# Substitutions in a minibinder against a PRC-barrel protein

The target was a PRC-barrel domain-containing protein from an unclassified Spirochaetota bacterium, possibly a single domain of it. Its site comprised loop residues including Asp3, Phe4, Asn13 to Thr15, Gln17, Trp30, Asn31 and Arg94, strand residues including Met19 and Leu35, and the helical stretch Phe91 to Val93. All structures and binding effects were computed rather than measured.

Target: MADFTFNGKILKNRTGQKMGEIDRTFIRAWNSSKLGEIDRKSIRNAQSKKVAEFDGKVVKDDLGNKLAAIQDIQKLIEGPTGMPLVAMWYFFVRK

Starting binder: SDAANRRAARRVLAKLNAVAIEYLNELSVGPVNEAKLKRVLRKLQRIARQLRRAIRGGNPADRRVYRKQLRKLQELIRQVARYVREARRAAAQ

The two are predicted to dock like this:
Amino acid sequence: MADFTFNGKILKNRTGQKMGEIDRTFIRAWNSSKLGEIDRKSIRNAQSKKVAEFDGKVVKDDLGNKLAAIQDIQKLIEGPTGMPLVAMWYFFVRK
Amino acid sequence: SDAANRRAARRVLAKLNAVAIEYLNELSVGPVNEAKLKRVLRKLQRIARQLRRAIRGGNPADRRVYRKQLRKLQELIRQVARYVREARRAAAQ
């Protein structure tokens, strides 16, 4: 059983509790608080500052440091791949 | 001022989100640990005190938003406290 499950909208932990969701381009916590947003290749925080970028293979921070490969994210979160999955990992799973 | 108060409240809510994410992650990645849950509980209780102060300092519209968040936080605190009790019972067996 995967540690996290993403159905394309809602991220759940192993016990089925909602961690957060994507609302169009906005990333929201369990309590609906906006944590950030995504565009085509970028992840932005709640102040619209770019904090990460995903090129289809790797996620890098705003300094260009590699944060994760998509394959590593896919091992942790079961669900549809793409920017929404990367954002779920970034805001809710990444340490 | 309203701007300073809003900045302070945003910082409190950011702390809340970080602690809630820590808690929900803990439930996913390993056996639940009483000591970690107790730390989460203490952090959430401190955040609740900070949020109550923000409510007292805010304008009416901001107070409504903060009260809604406080109610969600109080429910989370009750849930974490239940898990602490369950972890304690399991350790006593």

The 93-residue binder met the site mainly through helices 1 and 3. Each variant was made from, and compared with, the current lead, initially the starting design. Residues belong to the binder unless identified as the target's.

## Ser28Gly/Lys72Asp

Ser28, in helix 1, packed against target Phe4 and hydrogen-bonded to the backbone of target Asp3 and Arg14. Lys72, in helix 3, lay against target Trp30 and Asn31, bonding to the latter's backbone. With both substitutions in place, predicted binding was far weaker, and no reliable pose emerged. Losing either the serine hydroxyl or lysine's reach and charge could have been responsible.

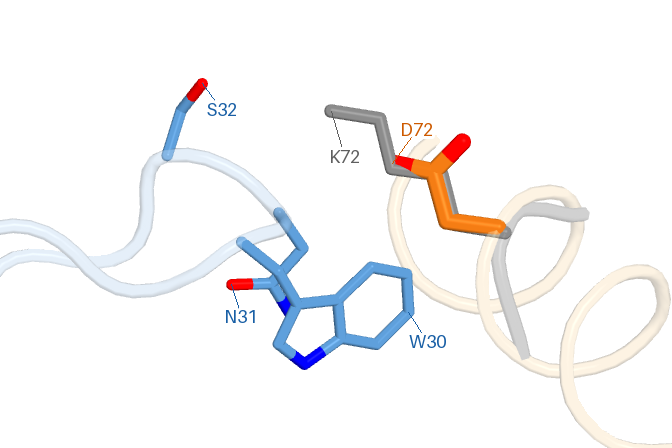
Lys72Asp, overlaid on the earlier pose near target Trp30 and Asn31, with the old side chain gray, the new one orange and target residues blue. Throughout, dashed lines are the polar contacts of just the one model drawn; the discussion ignores those that don't recur across predictions.

## Leu24Glu/Gln69Ser

Leu24, in helix 1, packed against target Gln17 and Met19 and made a backbone hydrogen bond to target Asn13. Gln69, in helix 3, hydrogen-bonded to target Asn31. The variant's computed affinity was much lower. Its placement was uncertain, but burying a carboxylate beside methionine was probably costly.

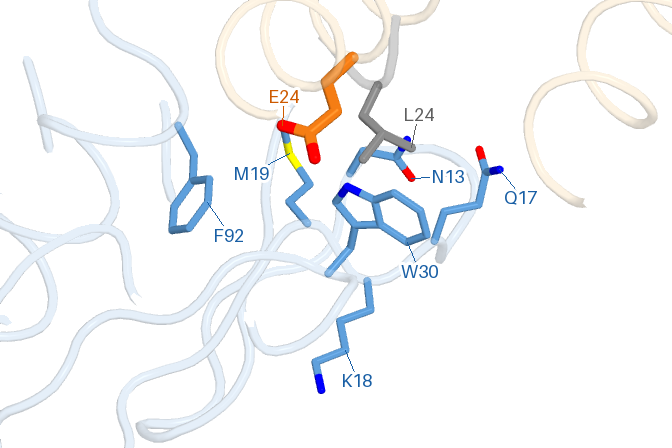
Leu24Glu, overlaid on the earlier pose near target Asn13, Gln17 and Met19.

## Ile21Val/Asn25Val

In helix 1, Ile21 rested on target Phe92, while Asn25 bonded to that residue's backbone and touched target Phe4. Predicted affinity turned out far lower. Val21 still reached target Phe92, but Val25 only grazed the surface, and Asn17 left target Leu35. Valine's short, nonpolar side chain could not replace the hydrogen bond, a plausible source of the loss.

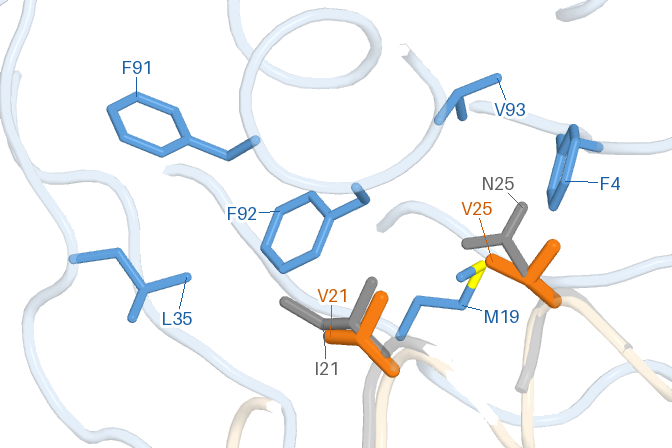
Ile21Val/Asn25Val near target Phe4, Met19 and Phe92.

## Asn17Phe/Ser28Asn

Asn17, in helix 1, contacted target Leu35, and Ser28 bonded to the target's backbone. This variant ranked far below the current lead in predicted affinity and could not be placed reliably. Either larger side chain may have crowded its surroundings.

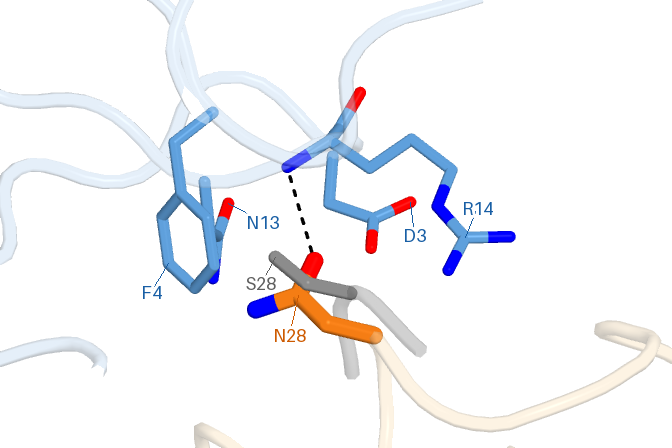
Ser28Asn near target Asp3, Phe4 and Arg14.

## Ala20Val/Ser28Ala

Ala20, in helix 1, touched target Trp30, while Ser28 sat between target Asp3 and Arg14. With these substitutions, modelled binding was much weaker, with no dependable pose. Alanine is close to serine in size, so the missing hydroxyl was a likely cause, although it was not tested alone.

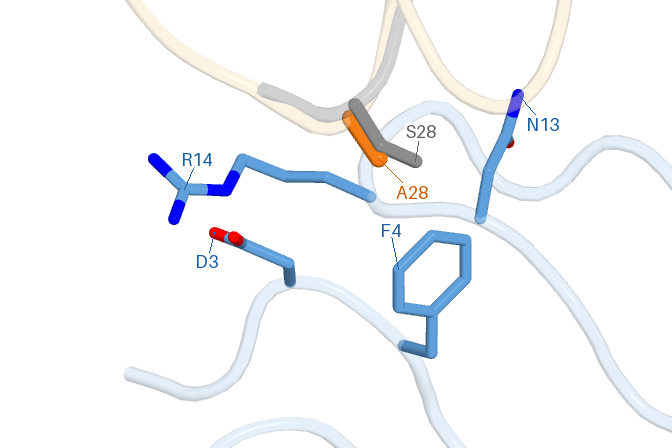
Ser28Ala near target Asp3, Phe4 and Arg14.

## Lys72Asp/Gln79Glu

Lys72 lay across target Trp30 and Asn31, and Gln79, further along helix 3, hydrogen-bonded to target Gln17. Affinity appeared far lower in the prediction, and the pose was unresolved. Aspartate probably covered the tryptophan ring less well than lysine's long chain.

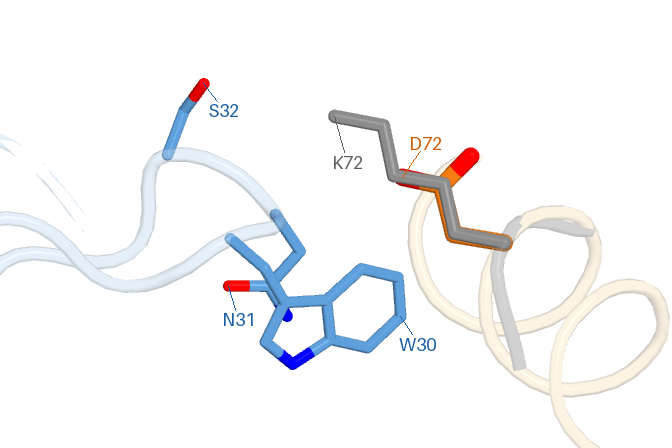
Lys72Asp, overlaid on the earlier pose near target Trp30 and Asn31.

## Leu16Ile/Asn25Phe

Leu16, in helix 1, only brushed target Asn31, whereas Asn25 bonded to the backbone of target Phe92. Computed affinity turned out lower. Ile16 remained peripheral, and Phe25 packed against target Phe4, Val93 and Lys95. The added packing apparently did not make up for the lost hydrogen bond.

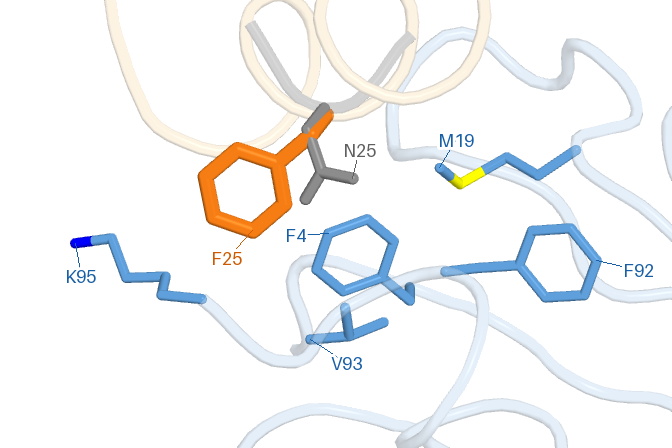
Asn25Phe near target Phe4, Val93 and Lys95.

## Asn17Gln/Ile21Phe

Asn17 and Ile21 contacted target Leu35 and Phe92, respectively. Their replacement put predicted affinity far below that of the current lead. No credible pose was available to explain this, though the larger side chains may have held helix 1 off the surface.

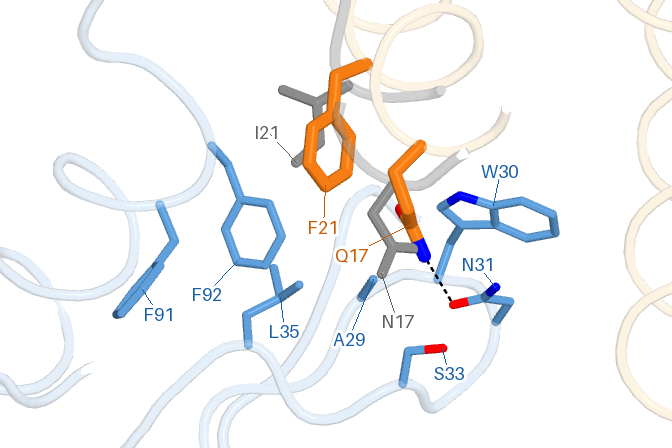
Asn17Gln/Ile21Phe near target Leu35, Phe91 and Phe92.

## Asn25Lys/Tyr83Ser

Asn25 touched target Phe4 and the backbone of target Phe92, while Tyr83, in helix 3, skimmed target Gln17. With this pair in place, predicted binding was far stronger, and the variant became the current lead. Lys25 packed against target Phe4 and Val93 and hydrogen-bonded to the backbone of target Arg94; Ser83 made no lasting contact. Lysine's nonpolar stem and polar tip probably suited this patch, although removing the tyrosine may also have helped.

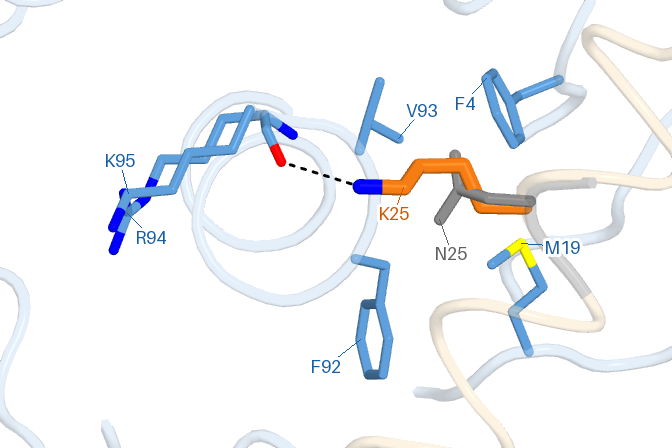
Asn25Lys near target Phe4, Val93 and Arg94.

## Leu27Phe/Lys72Glu

Leu27, in helix 1, lightly touched the target loop around Thr15, and Lys72 contacted target Trp30 and Asn31. The variant's expected affinity was much lower. Phe27 packed against target Thr15 and Glu72 kept lysine's neighbors, but hydrogen bonds from Asn17 to target Asn31 and from Gln79 to target Gln17 disappeared. The charge reversal or the added bulk may have disturbed the fit.

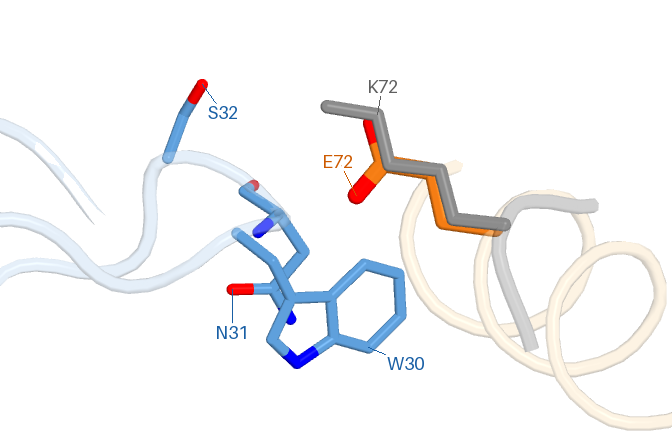
Lys72Glu near target Trp30 and Asn31.

## Lys25Gln/Gln79Glu

Lys25 bonded to the backbone of target Arg94, and Gln79 to target Gln17. Predicted affinity turned out essentially unchanged, and the current lead was kept. Gln25 bonded to the backbone of target Phe92 and Val93, and Glu79 preserved its predecessor's bond, though Leu24 lost contact with target Trp30. This suggested that position 25 needed length and a hydrogen-bond donor more than a charge.

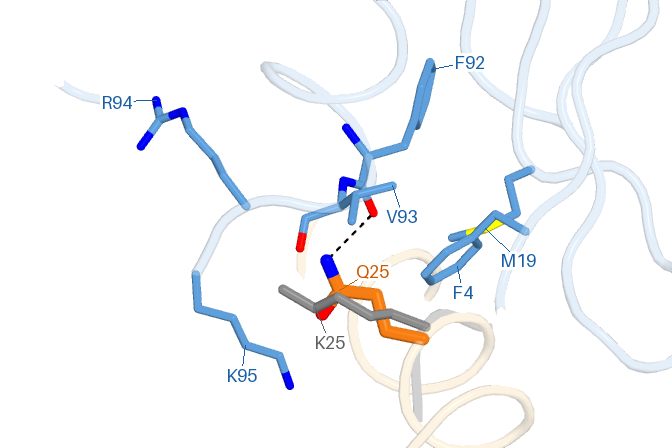
Lys25Gln near target Phe92, Val93 and Arg94.

## Lys25Ser/Lys72Asp

Lys25 spanned target Phe4, Val93 and Arg94, while Lys72 rested on target Trp30 and Asn31. This variant fell below the current lead in computed affinity. Asp72 still touched both neighbors, but Ser25 scarcely met the target and was presumably too short to reach its backbone.

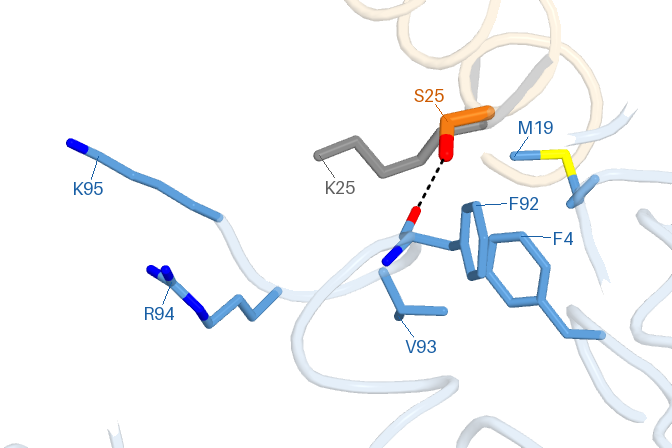
Lys25Ser near target Phe4, Met19 and Phe92.

## Lys25Ile/Leu73Lys

Lys25 bonded to the backbone of target Arg94, and Leu73, in helix 3, grazed target Trp30. With both replaced, predicted binding was far weaker and the pose indeterminate. Isoleucine, like valine, lacked a side-chain donor, though the new charge at position 73 may also have contributed.

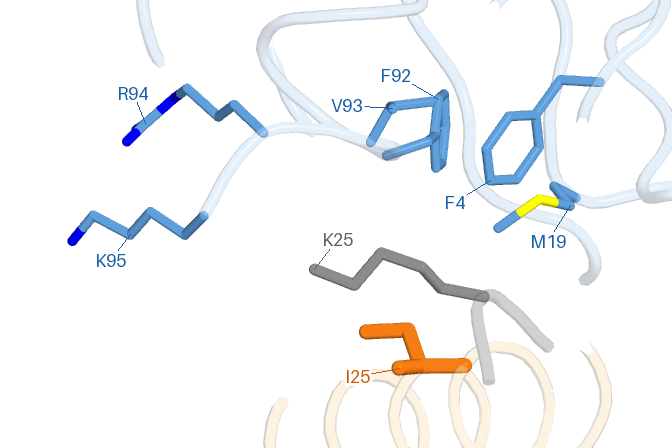
Lys25Ile, overlaid on the earlier pose near target Phe4, Val93 and Arg94.

## Ala20Val/Gln69Phe

Ala20 touched target Trp30, and Gln69 packed against and bonded to target Asn31. Modelled affinity was higher, and this variant became the current lead. Val20 and Phe69 both packed against target Trp30, probably enclosing the ring more fully. Asn17 gained hydrogen bonds to target Trp30 and Ser33, and Gly30 a backbone bond to target Arg14. Asn17 left target Leu35, and Lys72 and Gln79 lost their hydrogen bonds.

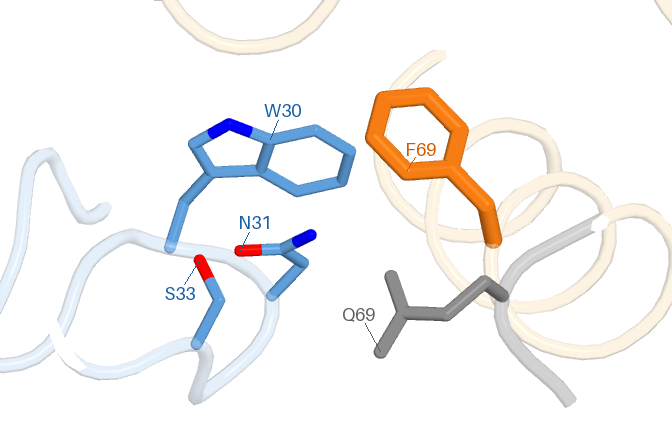
Gln69Phe near target Trp30, Asn31 and Ser33.

## Leu27Ala/Lys72His

Leu27 lay at the edge of the target loop around Thr15, and Lys72 against target Trp30 and Asn31. Predicted affinity turned out far lower. Both new residues kept similar contacts, while Leu24 lost target Trp30. These small changes did not explain the size of the drop.

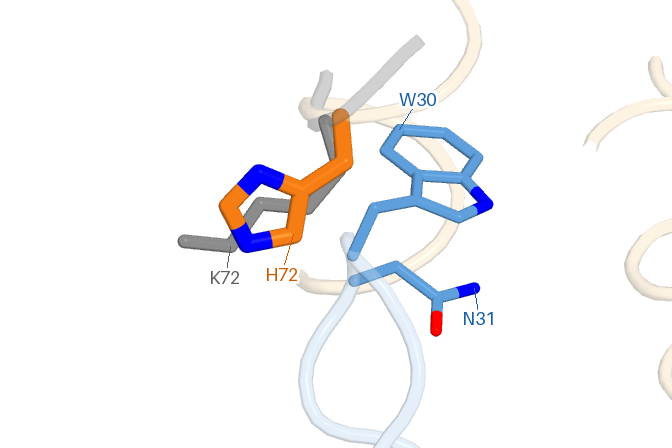
Lys72His near target Trp30 and Asn31.

## Val20Ala/Leu24Phe

Val20 and Leu24 both touched target Trp30, and Leu24 also covered target Gln17 and Met19. The variant matched the current lead in computed affinity and was not carried forward. Ala20 and Phe24 kept these contacts. Phe69 gained target Asn31 and Ser33, while the bonds from Asn17 to target Trp30 and Gly30 to target Arg14 were lost. Position 24 seemed to accept an aromatic ring, at least beside the smaller alanine.

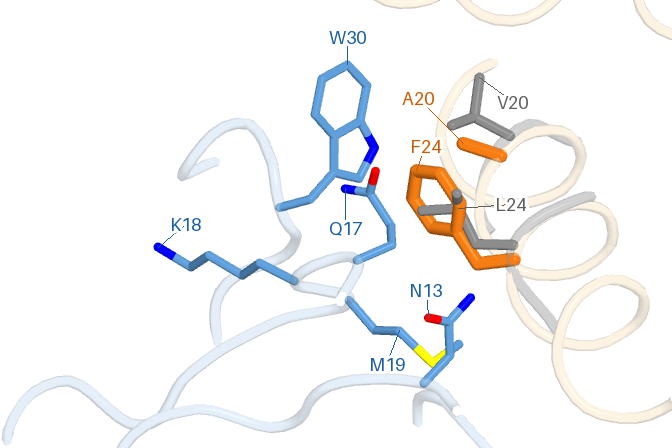
Val20Ala/Leu24Phe near target Gln17, Met19 and Trp30.

## Val29Lys/Gly30Ala

In the loop after helix 1, Val29 brushed target Arg14 and Gly30 made a backbone hydrogen bond to it. With these substitutions, predicted binding was much weaker. The binder shifted: Ala30 met target Met19, Lys29 had no stable partner, and Asn17 and Leu24 lost their hold on target Trp30. The loop may have required glycine's flexibility, or lysine may have been repelled by the arginine.

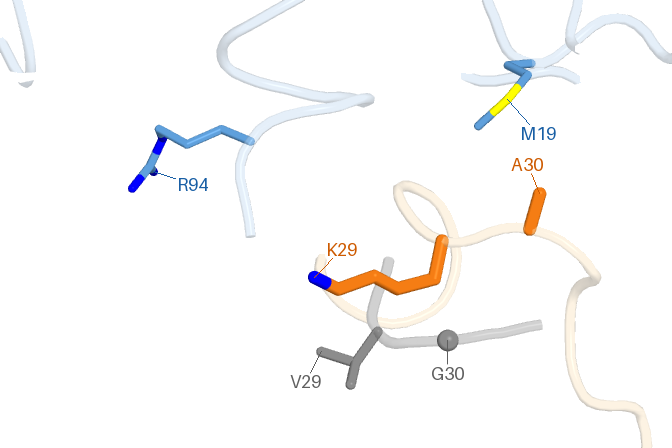
Val29Lys/Gly30Ala near target Met19 and Arg94, with the old binder overlaid on the new pose.

## Lys72Pro/Ser83Val

Lys72 contacted target Trp30 and Asn31, and Ser83 by now hydrogen-bonded to target Gln17. The variant's expected affinity was far lower. Pro72 touched only target Trp30, Val83 made no persistent contact, and Asn17 and Leu24 lost their links to the tryptophan. Proline probably distorted helix 3, and valine could not supply serine's bond.

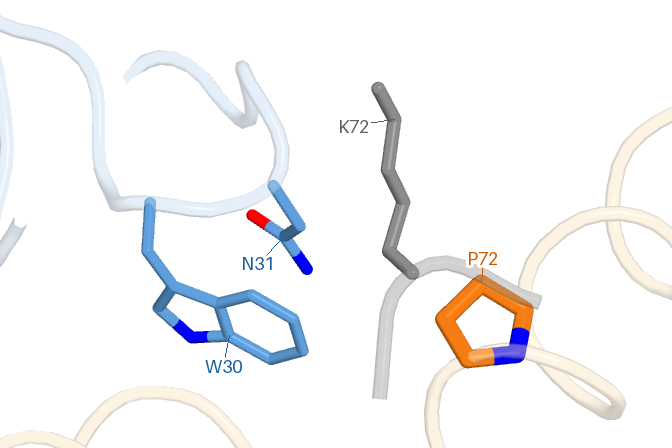
Lys72Pro near target Trp30 and Asn31.

## Pro31Lys/Lys72Phe

Pro31, in the loop, lightly touched target Arg14, while Lys72 lay on target Trp30 and Asn31. Computed affinity turned out far lower, without a trustworthy pose. A loosened loop or a poorly fitting ring at position 72 could each have been the cause.

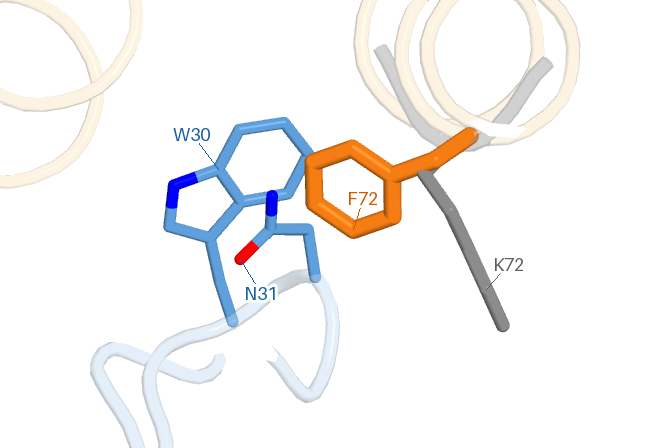
Lys72Phe, overlaid on the earlier pose near target Trp30 and Asn31.

## Final design

The best design carried Ala20Val/Asn25Lys/Gln69Phe/Tyr83Ser. Its interface was modelled with confidence, and its predicted binding was far stronger than that of the starting design.

Final binder: SDAANRRAARRVLAKLNAVVIEYLKELSVGPVNEAKLKRVLRKLQRIARQLRRAIRGGNPADRRVYRKFLRKLQELIRQVARSVREARRAAAQ

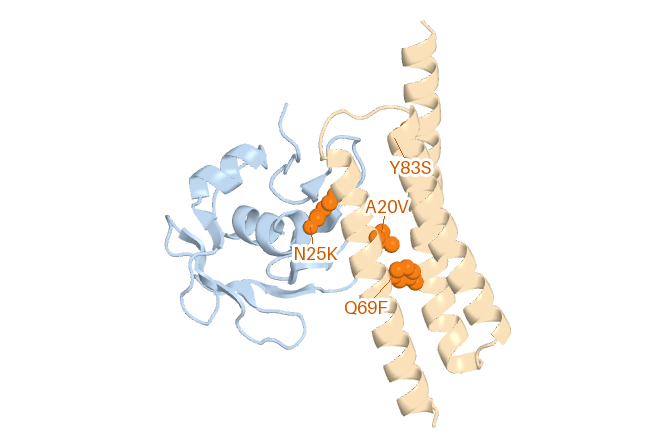
The final complex, with the target pale blue, the binder pale orange and side chains that differ from the start as orange spheres.

## What the predictions favored

Because substitutions came in pairs, individual preferences remained inferences. The predictions favored surrounding target Trp30 with nonpolar side chains at positions 20, 24, 69, 73 and 76, together with Lys72. Every variant that replaced this lysine fared worse. Position 25 favored a long hydrogen-bond donor, lysine or glutamine, reaching the target backbone between Phe92 and Arg94.

The models also favored keeping Ser28 for its bonds to the backbone of target Asp3 and Arg14, the loop around Gly30, and Ile21 against target Phe92. Polar Asn17 and Ser83 supplied hydrogen bonds to target Trp30 and Ser33, and to target Gln17, respectively. The predictions argued against an acid at position 24 or 72, proline within helix 3, a very short or purely nonpolar side chain at 25, and either enlarging Ser28 or removing its hydroxyl.